Engineer: The target is a bacterial nucleotidyl transferase of the AbiEii/AbiGii toxin family, possibly a single domain of it. The site is a largely helical surface with adjoining loops.

Target sequence: MDISLNEPICAATEMMLDASHQLRVATIEDIVAEKLRALLQQPIRNRDRRQDLLDLAIVLSSDTELDRERVARFLIRKAAARRVPVSRAAFHDPDVLIRAERDYSALRTTTRHRFAPFVDADALLHAFVATLPIPEH

Starting binder, a nanobody: QVQLQESGGGLVQAGGSLRLSCAASGSTSIFNAMGWYRQAPGKQREFVAISASGFIIYAGSVKGRFTISRDNAKNTVYLQMNSLEPEDTAVYYCNVRDGYVDYWGQGTQVTVSA

Computed backbone of the complex, before any changes:
Amino acid sequence: MDISLNEPICAATEMMLDASHQLRVATIEDIVAEKLRALLQQPIRNRDRRQDLLDLAIVLSSDTELDRERVARFLIRKAAARRVPVSRAAFHDPDVLIRAERDYSALRTTTRHRFAPFVDADALLHAFVATLPIPEH
Amino acid sequence: QVQLQESGGGLVQAGGSLRLSCAASGSTSIFNAMGWYRQAPGKQREFVAISASGFIIYAGSVKGRFTISRDNAKNTVYLQMNSLEPEDTAVYYCNVRDGYVDYWGQGTQVTVSA
Repeated sequence: MDISLNEPICAATEMMLDASHQLRVATIEDIVAEKLRALLQQPIRNRDRRQDLLDLAIVLSSDTELDRERVARFLIRKAAARRVPVSRAAFHDPDVLIRAERDYSALRTTTRHRFAPFVDADALLHAFVATLPIPEH
Repeated sequence: QVQLQESGGGLVQAGGSLRLSCAASGSTSIFNAMGWYRQAPGKQREFVAISASGFIIYAGSVKGRFTISRDNAKNTVYLQMNSLEPEDTAVYYCNVRDGYVDYWGQGTQVTVSA
């Protein structure tokens, strides 16, 4: 007997009908903020987040409009919860950049979307971060 | 060691135009990104425009008025600034990215009078 038949359509409807609360679907600003936080946390958690850099490059090179104030608020909140410092200078830390570059070119063979070379993704990231209302240091 | 030389700043009346230039020397690599930033008195440095290998991006406040271009043979980036407004008054800085390192010029003053 497959008990998975009780997957709730009601839960989806409930999320759509909750007019007094935000939809629980992540906004594009929330997604962008999460990936920015993940990049900053790479040296702290000893992780490589090359996919997050490519994903950001795809969003940042698209026609999608981003609310920079909302991205910054979400980034600061998410980073504070994990004790990750947020600043423009933090995105220039070589350890952040070196980790995002490790095996980045291998993403070319696995991406479902256009592949952006690392140098382009890096330039997109830094141009975007320069427009965020976050501390310089 | 990369050296950047900006030129073309000055005083201009509102509605006027200026063209900034920034020549880069001292690198053994082709710069993949060259751009412009500005800083007005009492404000943080803000992004103006960047020219990378596959794209150009402008800050929303200058889009449609400013045009970035580059001459890779001369390792030079330009900023054509049209329809200037007093709010464009700032020191304009050239920036190039070489590997993981940003290089900055000394800045050129742009002053737009009402």

Analyst: Every structure and outcome here is a model's prediction, with no assay behind it. Numbering is sequential along each chain, with no antibody scheme. Each trial edits the best binder so far, the template, and is compared with it.

Engineer: The first trial changes arginine 97 to threonine in CDR3. The arginine forms a salt bridge with target Asp122 and rests against His126. How does the interaction change?

Analyst: It is predicted to be greatly diminished, so the template stays. No reliable binding position emerges. Short, neutral threonine probably cannot replace the charge pairing.

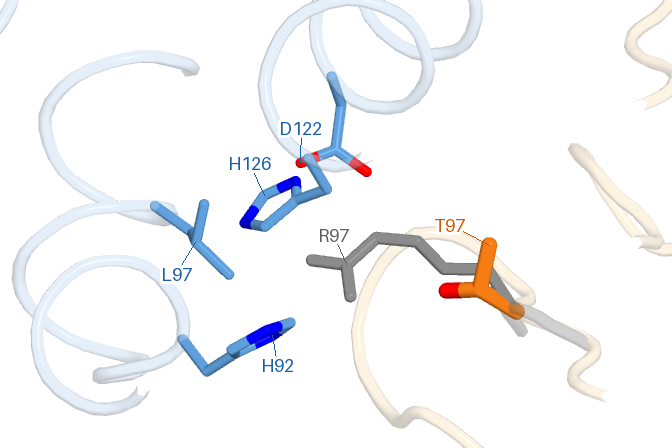
Arginine 97 to threonine, overlaid on the template's pose, with the old side chain gray, the new one orange and target residues, including Asp122 and His126, blue. Each close-up shows one of several predicted models, with close polar atoms joined by dashes; the text goes by what most predictions agree on, which may be fewer bonds.

Engineer: Could phenylalanine 55 to tyrosine in CDR2, with tyrosine 100 to aspartate and aspartate 102 to serine in CDR3, boost binding? On the target, the phenylalanine contacts Asp120 and Leu124, the original tyrosine contacts Leu97, Ile98 and Phe118 and hydrogen-bonds to Glu101, and the original aspartate hydrogen-bonds to His92.

Analyst: No, predicted binding falls sharply, and the edits are dropped. The variant cannot be placed with confidence. Swapping a ring for an acid beside target Glu101 looks costly, but no edit is isolated.

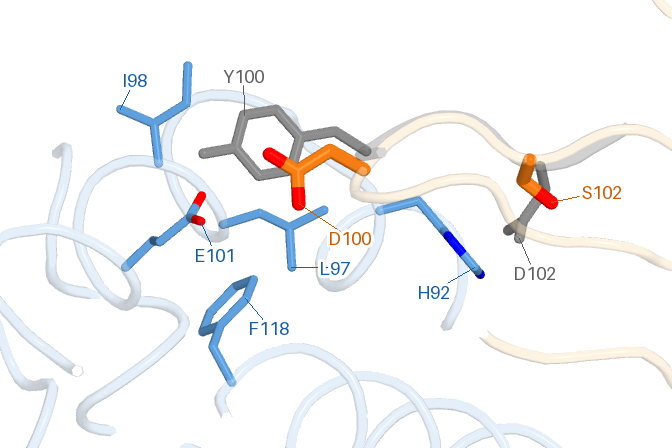
Tyrosine 100 to aspartate and aspartate 102 to serine, overlaid on the template's pose near target His92, Glu101 and Phe118.

Engineer: Would alanine 52 to histidine in CDR2 mature affinity? The alanine only grazes target Asp120 and Ala123.

Analyst: No, predicted affinity erodes badly, so alanine stays. There is no dependable pose to inspect, though a ring may not fit where a methyl group sits.

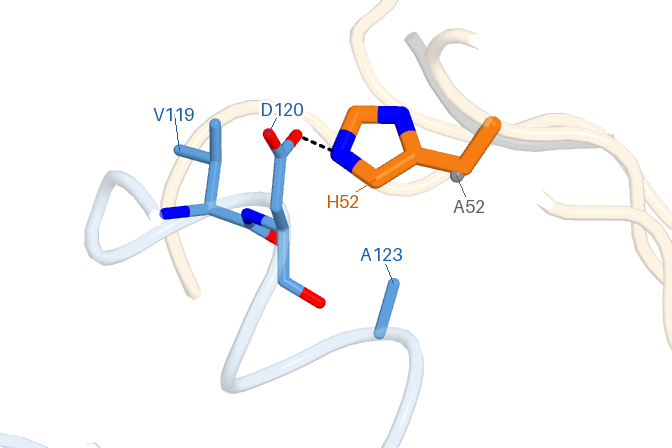
Alanine 52 to histidine, with target Val119, Asp120 and Ala123.

Engineer: Take phenylalanine 55 to tryptophan, replacing the ring against target Asp120 and Leu124. Does the binder attach better?

Analyst: No, it is modelled to attach about as before, and the template stands. Tryptophan reaches target Ser61, Arg114 and Ala116 and hydrogen-bonds to Asp120. Losing the Leu124 contact, and binder Tyr100's packing against target Glu101, may offset those gains.

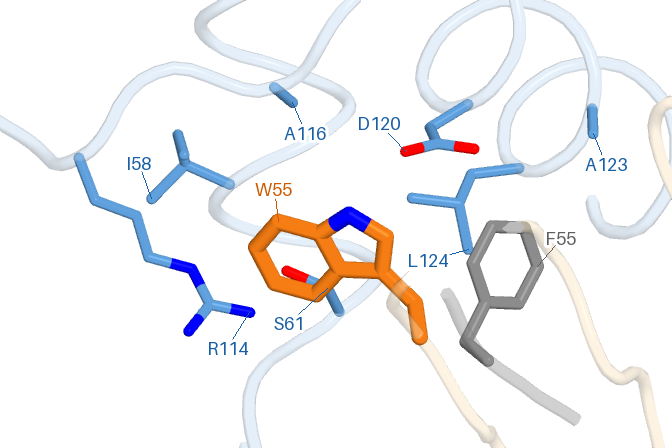
Phenylalanine 55 to tryptophan, with target Ser61, Arg114, Ala116 and Asp120.

Engineer: Next come asparagine 32 to leucine in CDR1, serine 53 to alanine in CDR2 and tyrosine 100 to isoleucine. On the target, the asparagine touches Val119, the serine hydrogen-bonds to Asp120, and the tyrosine lies among Leu97, Ile98, Glu101 and Phe118. Which binds more tightly, variant or template?

Analyst: The template, by a wide predicted margin, so it stays. The variant finds no convincing position. Removing two hydrogen-bonding hydroxyls and a ring could explain that, though the effects cannot be separated.

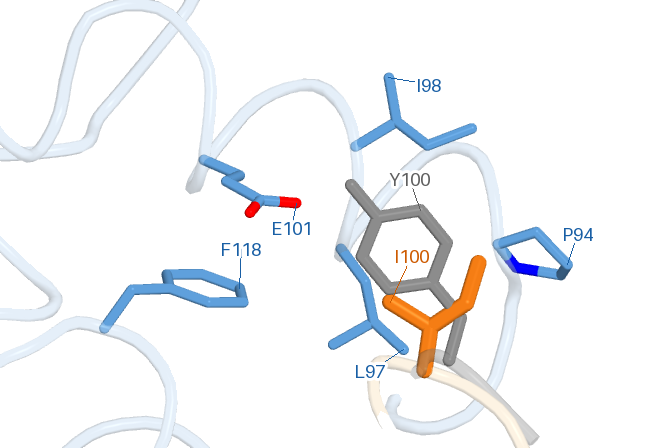
Tyrosine 100 to isoleucine, overlaid on the template's pose near target Leu97, Ile98, Glu101 and Phe118.

Engineer: Binder Gly54 in CDR2 just brushes target Asp120. Does glycine 54 to asparagine make binding weaker or stronger?

Analyst: Predicted binding is about equal, and the edit is not kept. Asparagine hydrogen-bonds to Asp120, but that may only repay the cost of taking both groups out of water.

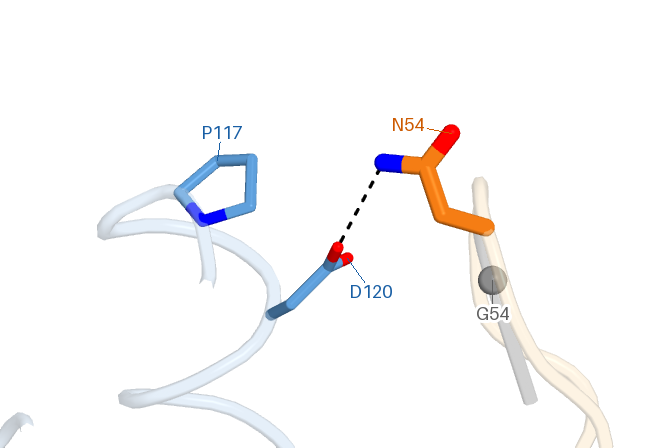
Glycine 54 to asparagine, with target Pro117 and Asp120.

Engineer: How do alanine 33 to isoleucine in CDR1, phenylalanine 55 to leucine and arginine 97 to lysine alter the interaction? On the target, the alanine skims Ala123, the phenylalanine meets Asp120 and Leu124, and the arginine pairs with Asp122.

Analyst: The computed interaction is much diminished, with no trustworthy pose, and the edits are discarded. Lysine keeps the positive charge, so charge alone seems insufficient in this combination. Crowding at position 33 or the missing ring could also matter.

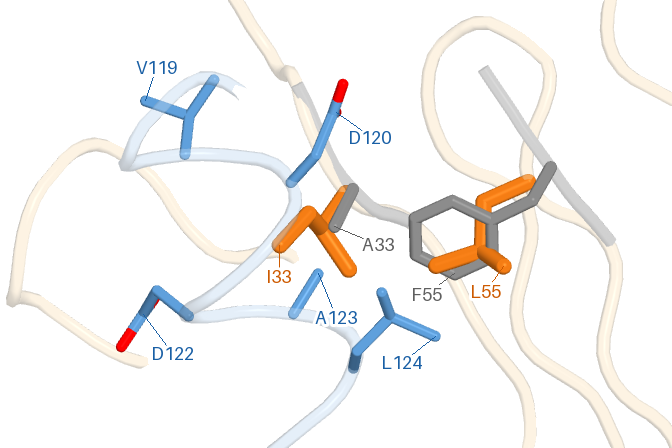
Phenylalanine 55 to leucine and alanine 33 to isoleucine, overlaid on the template's pose near target Asp120, Ala123 and Leu124.

Engineer: Could tyrosine 100 to phenylalanine boost binding? The tyrosine sits against target Leu97, Ile98 and Phe118 and hydrogen-bonds to Glu101.

Analyst: No, binding is expected to stay level, and tyrosine remains. Phenylalanine keeps the same neighbours without the hydrogen bond, suggesting that the ring matters more than the hydroxyl.

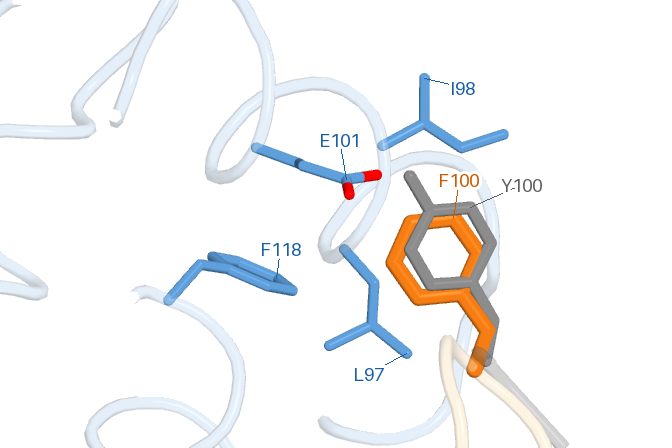
Tyrosine 100 to phenylalanine, with target Leu97, Ile98, Glu101 and Phe118.

Engineer: Binder Asp102 hydrogen-bonds to target His92. Is aspartate 102 to tyrosine an affinity-maturing edit?

Analyst: No, it severely erodes predicted affinity and is dropped. The binder's placement becomes uncertain. A bulky neutral ring may be a poor substitute for a small acid beside that histidine.

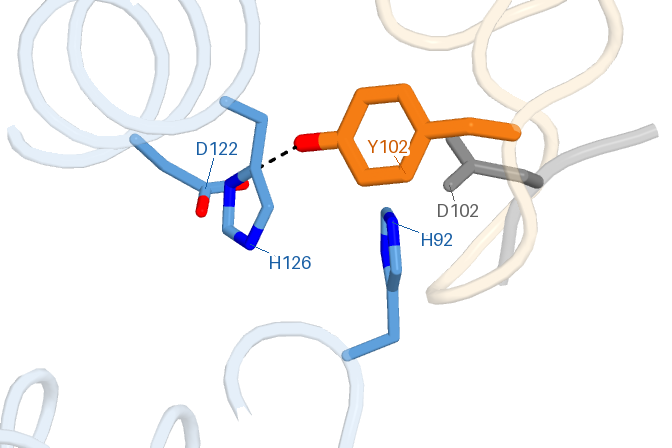
Aspartate 102 to tyrosine, with target His92, Asp122 and His126.

Engineer: Consider threonine 28 to serine and serine 29 to lysine in CDR1, with isoleucine 57 to leucine in CDR2. The first two lack lasting target contacts, and the isoleucine grazes target Leu124. Does this variant attach better?

Analyst: Yes, it is predicted to attach better, and all three edits enter the template. The binder shifts, and its Leu57 settles against target Leu60, Ala127 and Phe128. Binder Ala52 gains contact with target Leu124, while framework Tyr37 leaves target Ala130. Leucine's shape plausibly suits this hydrophobic patch. Positions 28 and 29 still make no steady contact, but their contribution cannot be excluded.

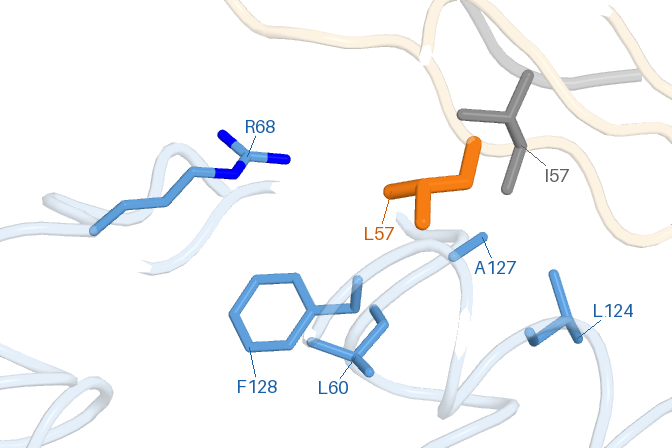
Isoleucine 57 to leucine, with target Leu60, Leu124, Ala127 and Phe128.

Engineer: Now alanine 52 to tyrosine, glycine 54 to leucine and leucine 57 to lysine. On the target, the alanine meets Asp120 and Leu124, the glycine's backbone hydrogen-bonds to Arg114, and the original leucine occupies that hydrophobic patch. Does variant or template bind more tightly?

Analyst: The template is predicted to bind far more tightly and is retained. The variant has no credible pose. Crowding in CDR2 and a charge on a nonpolar surface are both possible causes.

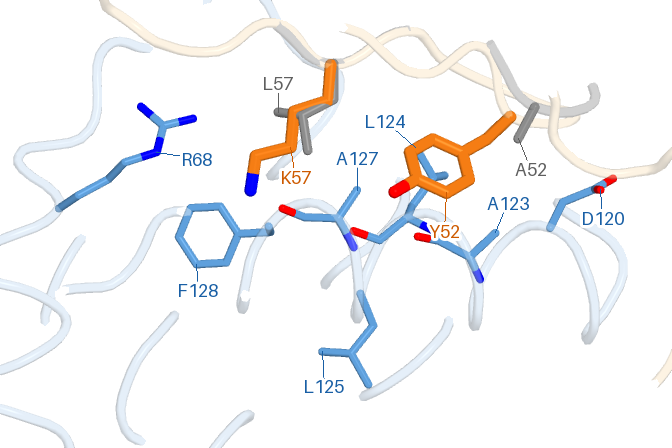
Leucine 57 to lysine and alanine 52 to tyrosine, overlaid on the template's pose near target Asp120, Leu124 and Phe128.

Engineer: With glycine 54 to tyrosine alone, where the binder's backbone bonds to target Arg114, is binding weaker or stronger?

Analyst: Much weaker in the prediction, so glycine stays. Tyrosine lies against target Pro117 and Asp120, but the pose shifts, the Arg114 bond disappears and binder Ala52 loses its packing. Since asparagine is tolerated on the earlier template, the problem may be the ring's bulk in this arrangement.

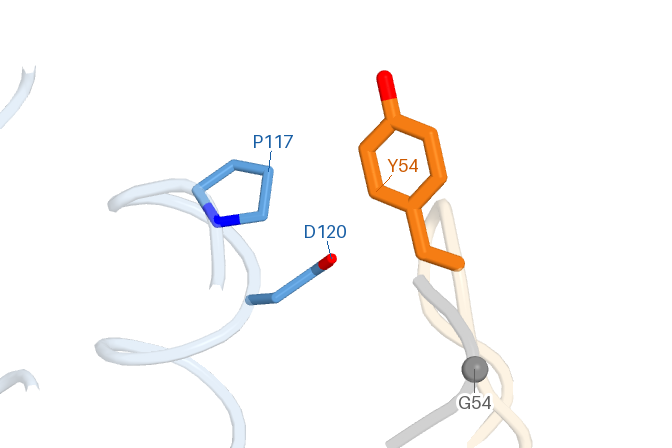
Glycine 54 to tyrosine, with target Pro117 and Asp120.

Engineer: What do asparagine 32 to arginine, arginine 97 to serine and tyrosine 100 to methionine do to the interaction? The original residues respectively touch target Asp120, pair with Asp122 and hydrogen-bond to Glu101.

Analyst: They greatly diminish it in the model, and none is kept. No reliable pose results. Losing the salt bridge is a plausible cause, as with threonine earlier, though the other edits may contribute.

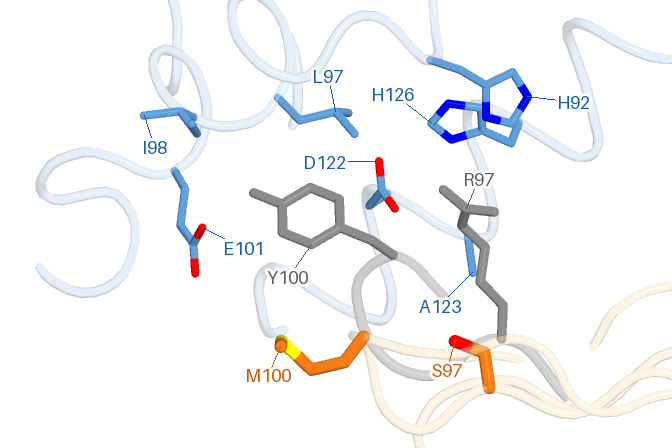
Tyrosine 100 to methionine and arginine 97 to serine, overlaid on the template's pose near target Glu101, Asp122 and His126.

Engineer: Could isoleucine 56 to methionine in CDR2 boost binding? The isoleucine makes only glancing contact with target Ser61.

Analyst: Yes, it boosts predicted binding and joins the template. Methionine also just skims Ser61, so its own contacts do not explain the gain. Elsewhere, binder Leu57 adds target Leu124, binder Asn32 moves from target Asp120 to Val119, and framework Lys63 hydrogen-bonds to target Ser62's backbone. The effect may be indirect.

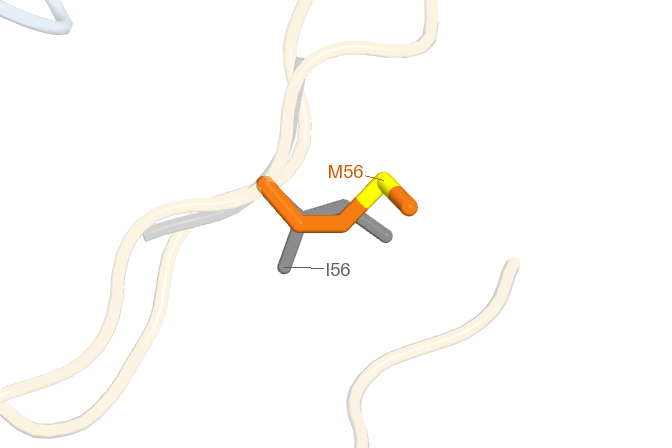
Isoleucine 56 to methionine, with no target residue close enough to be drawn.

Engineer: Would asparagine 32 to phenylalanine mature affinity? The asparagine rests against target Val119.

Analyst: No, computed affinity erodes steeply, so asparagine stays. The ring hardly reaches target Asp120, and binder Tyr100 loses target Val119 while regaining its Glu101 hydrogen bond. This spot near an acid seems to suit a small polar residue better.

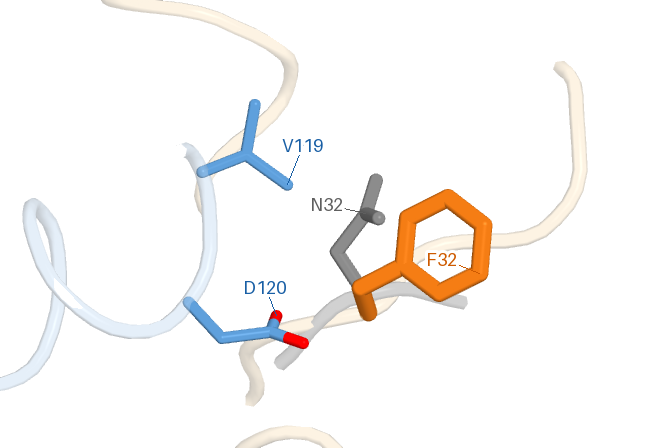
Asparagine 32 to phenylalanine, with target Val119 and Asp120.

Engineer: Binder Phe55 now lies among target Ala57, Ile58, Ser61, Arg114, Phe115, Ala116 and Leu124. Does the binder attach better after phenylalanine 55 to tyrosine alone?

Analyst: Yes, it is modelled to attach better, and this becomes the template. Tyrosine keeps most of that packing and hydrogen-bonds to target Arg114's backbone. Binder Ser53 gains backbone hydrogen bonds to target Arg114 and Asp120, although binder Leu57 loses target Leu124. The hydroxyl probably helps anchor the loop. The earlier loss involving this edit may reflect its companion edits or the different template.

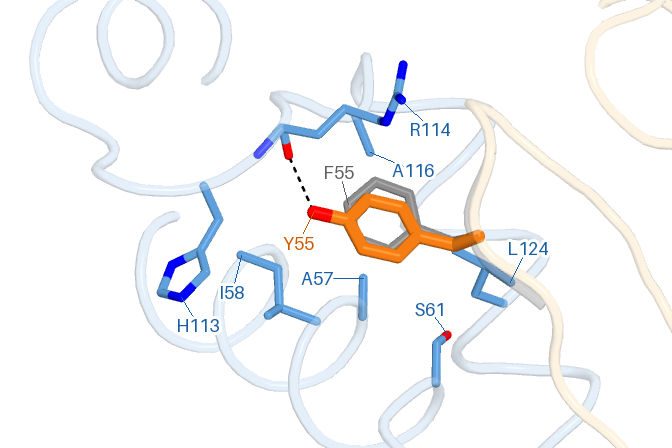
Phenylalanine 55 to tyrosine, with target Ile58, Ser61, Arg114, Ala116 and Leu124.

Engineer: Take serine 53 to valine, with arginine 97 to histidine and glycine 99 to phenylalanine in CDR3. On the target, the serine bonds to Arg114 and Asp120, the arginine pairs with Asp122, and the glycine brushes Val119. Which binds more tightly, variant or template?

Analyst: The prediction strongly favors the template, which stays. In a shifted pose, valine meets target Val119, histidine hydrogen-bonds to Asp122, and phenylalanine contacts Phe118, Val119 and Asp122. Together these apparently cannot replace the serine's hydrogen bonds and the salt bridge.

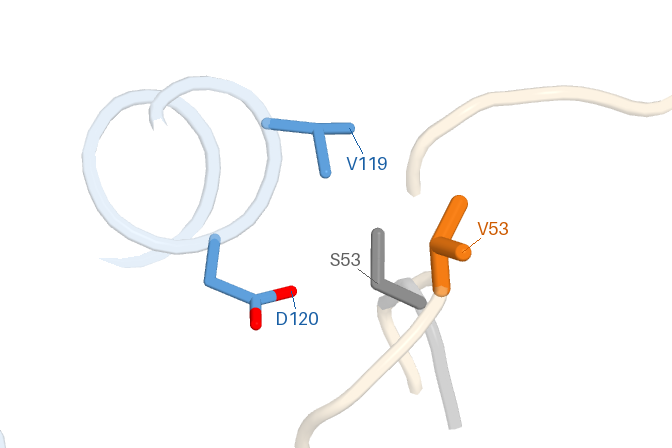
Serine 53 to valine, with the template overlaid on the new pose near target Val119 and Asp120.

Engineer: Binder Asn32 now touches target Val119 and hydrogen-bonds to Asp120. Does asparagine 32 to methionine make binding weaker or stronger?

Analyst: Predicted binding is far weaker, and the edit is dropped. The variant has no dependable placement. Methionine cannot donate the amide's hydrogen bond, which fits a preference for a compact polar residue here.

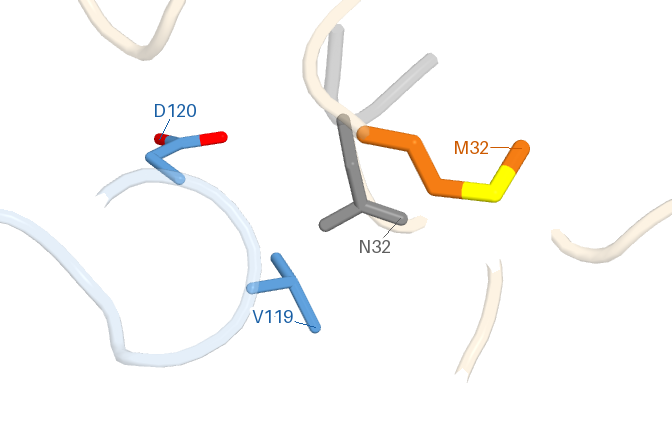
Asparagine 32 to methionine, with target Val119 and Asp120.

Engineer: Which design is best overall?

Analyst: The one carrying threonine 28 to serine, serine 29 to lysine, phenylalanine 55 to tyrosine, isoleucine 56 to methionine and isoleucine 57 to leucine. It is predicted to bind far better than the start, with a confidently modelled interface.

Final sequence: QVQLQESGGGLVQAGGSLRLSCAASGSSKIFNAMGWYRQAPGKQREFVAISASGYMLYAGSVKGRFTISRDNAKNTVYLQMNSLEPEDTAVYYCNVRDGYVDYWGQGTQVTVSA

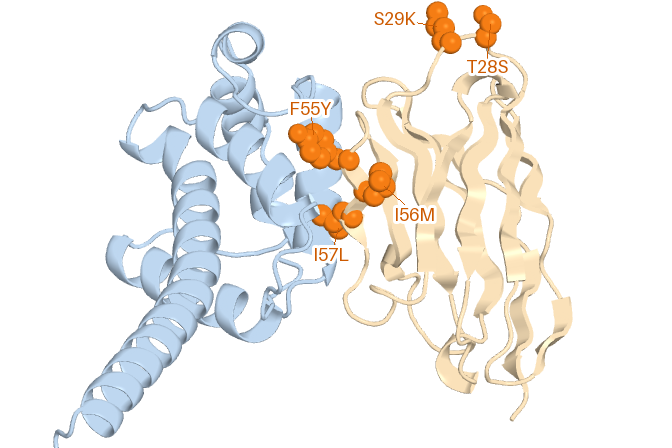
The whole final complex, with the target pale blue, the binder pale orange and side chains that differ from the start as orange spheres.

Engineer: What does this target want from a binder?

Analyst: The predictions favor a closely fitted CDR2. Binder Tyr55 combines ring packing with a bond to target Arg114's backbone, binder Leu57 covers target Leu60 and Phe128, and the binder's small Ala52 and Ser53 fit against target Asp120. Methionine is favored at binder position 56, for unclear reasons.

Around that loop, they favor the binder's polar Asn32 beside target Asp120, its Arg97 paired with target Asp122, and an aromatic ring at its position 100 against target Phe118. Framework Phe47 and Ile50 add packing around target Ala127, though no trial probes them.

They disfavor bulky residues at binder positions 32 and 52, tyrosine at 54 or 102, and giving up the salt bridge. New contacts alone are not enough, especially when they displace existing packing and hydrogen bonds.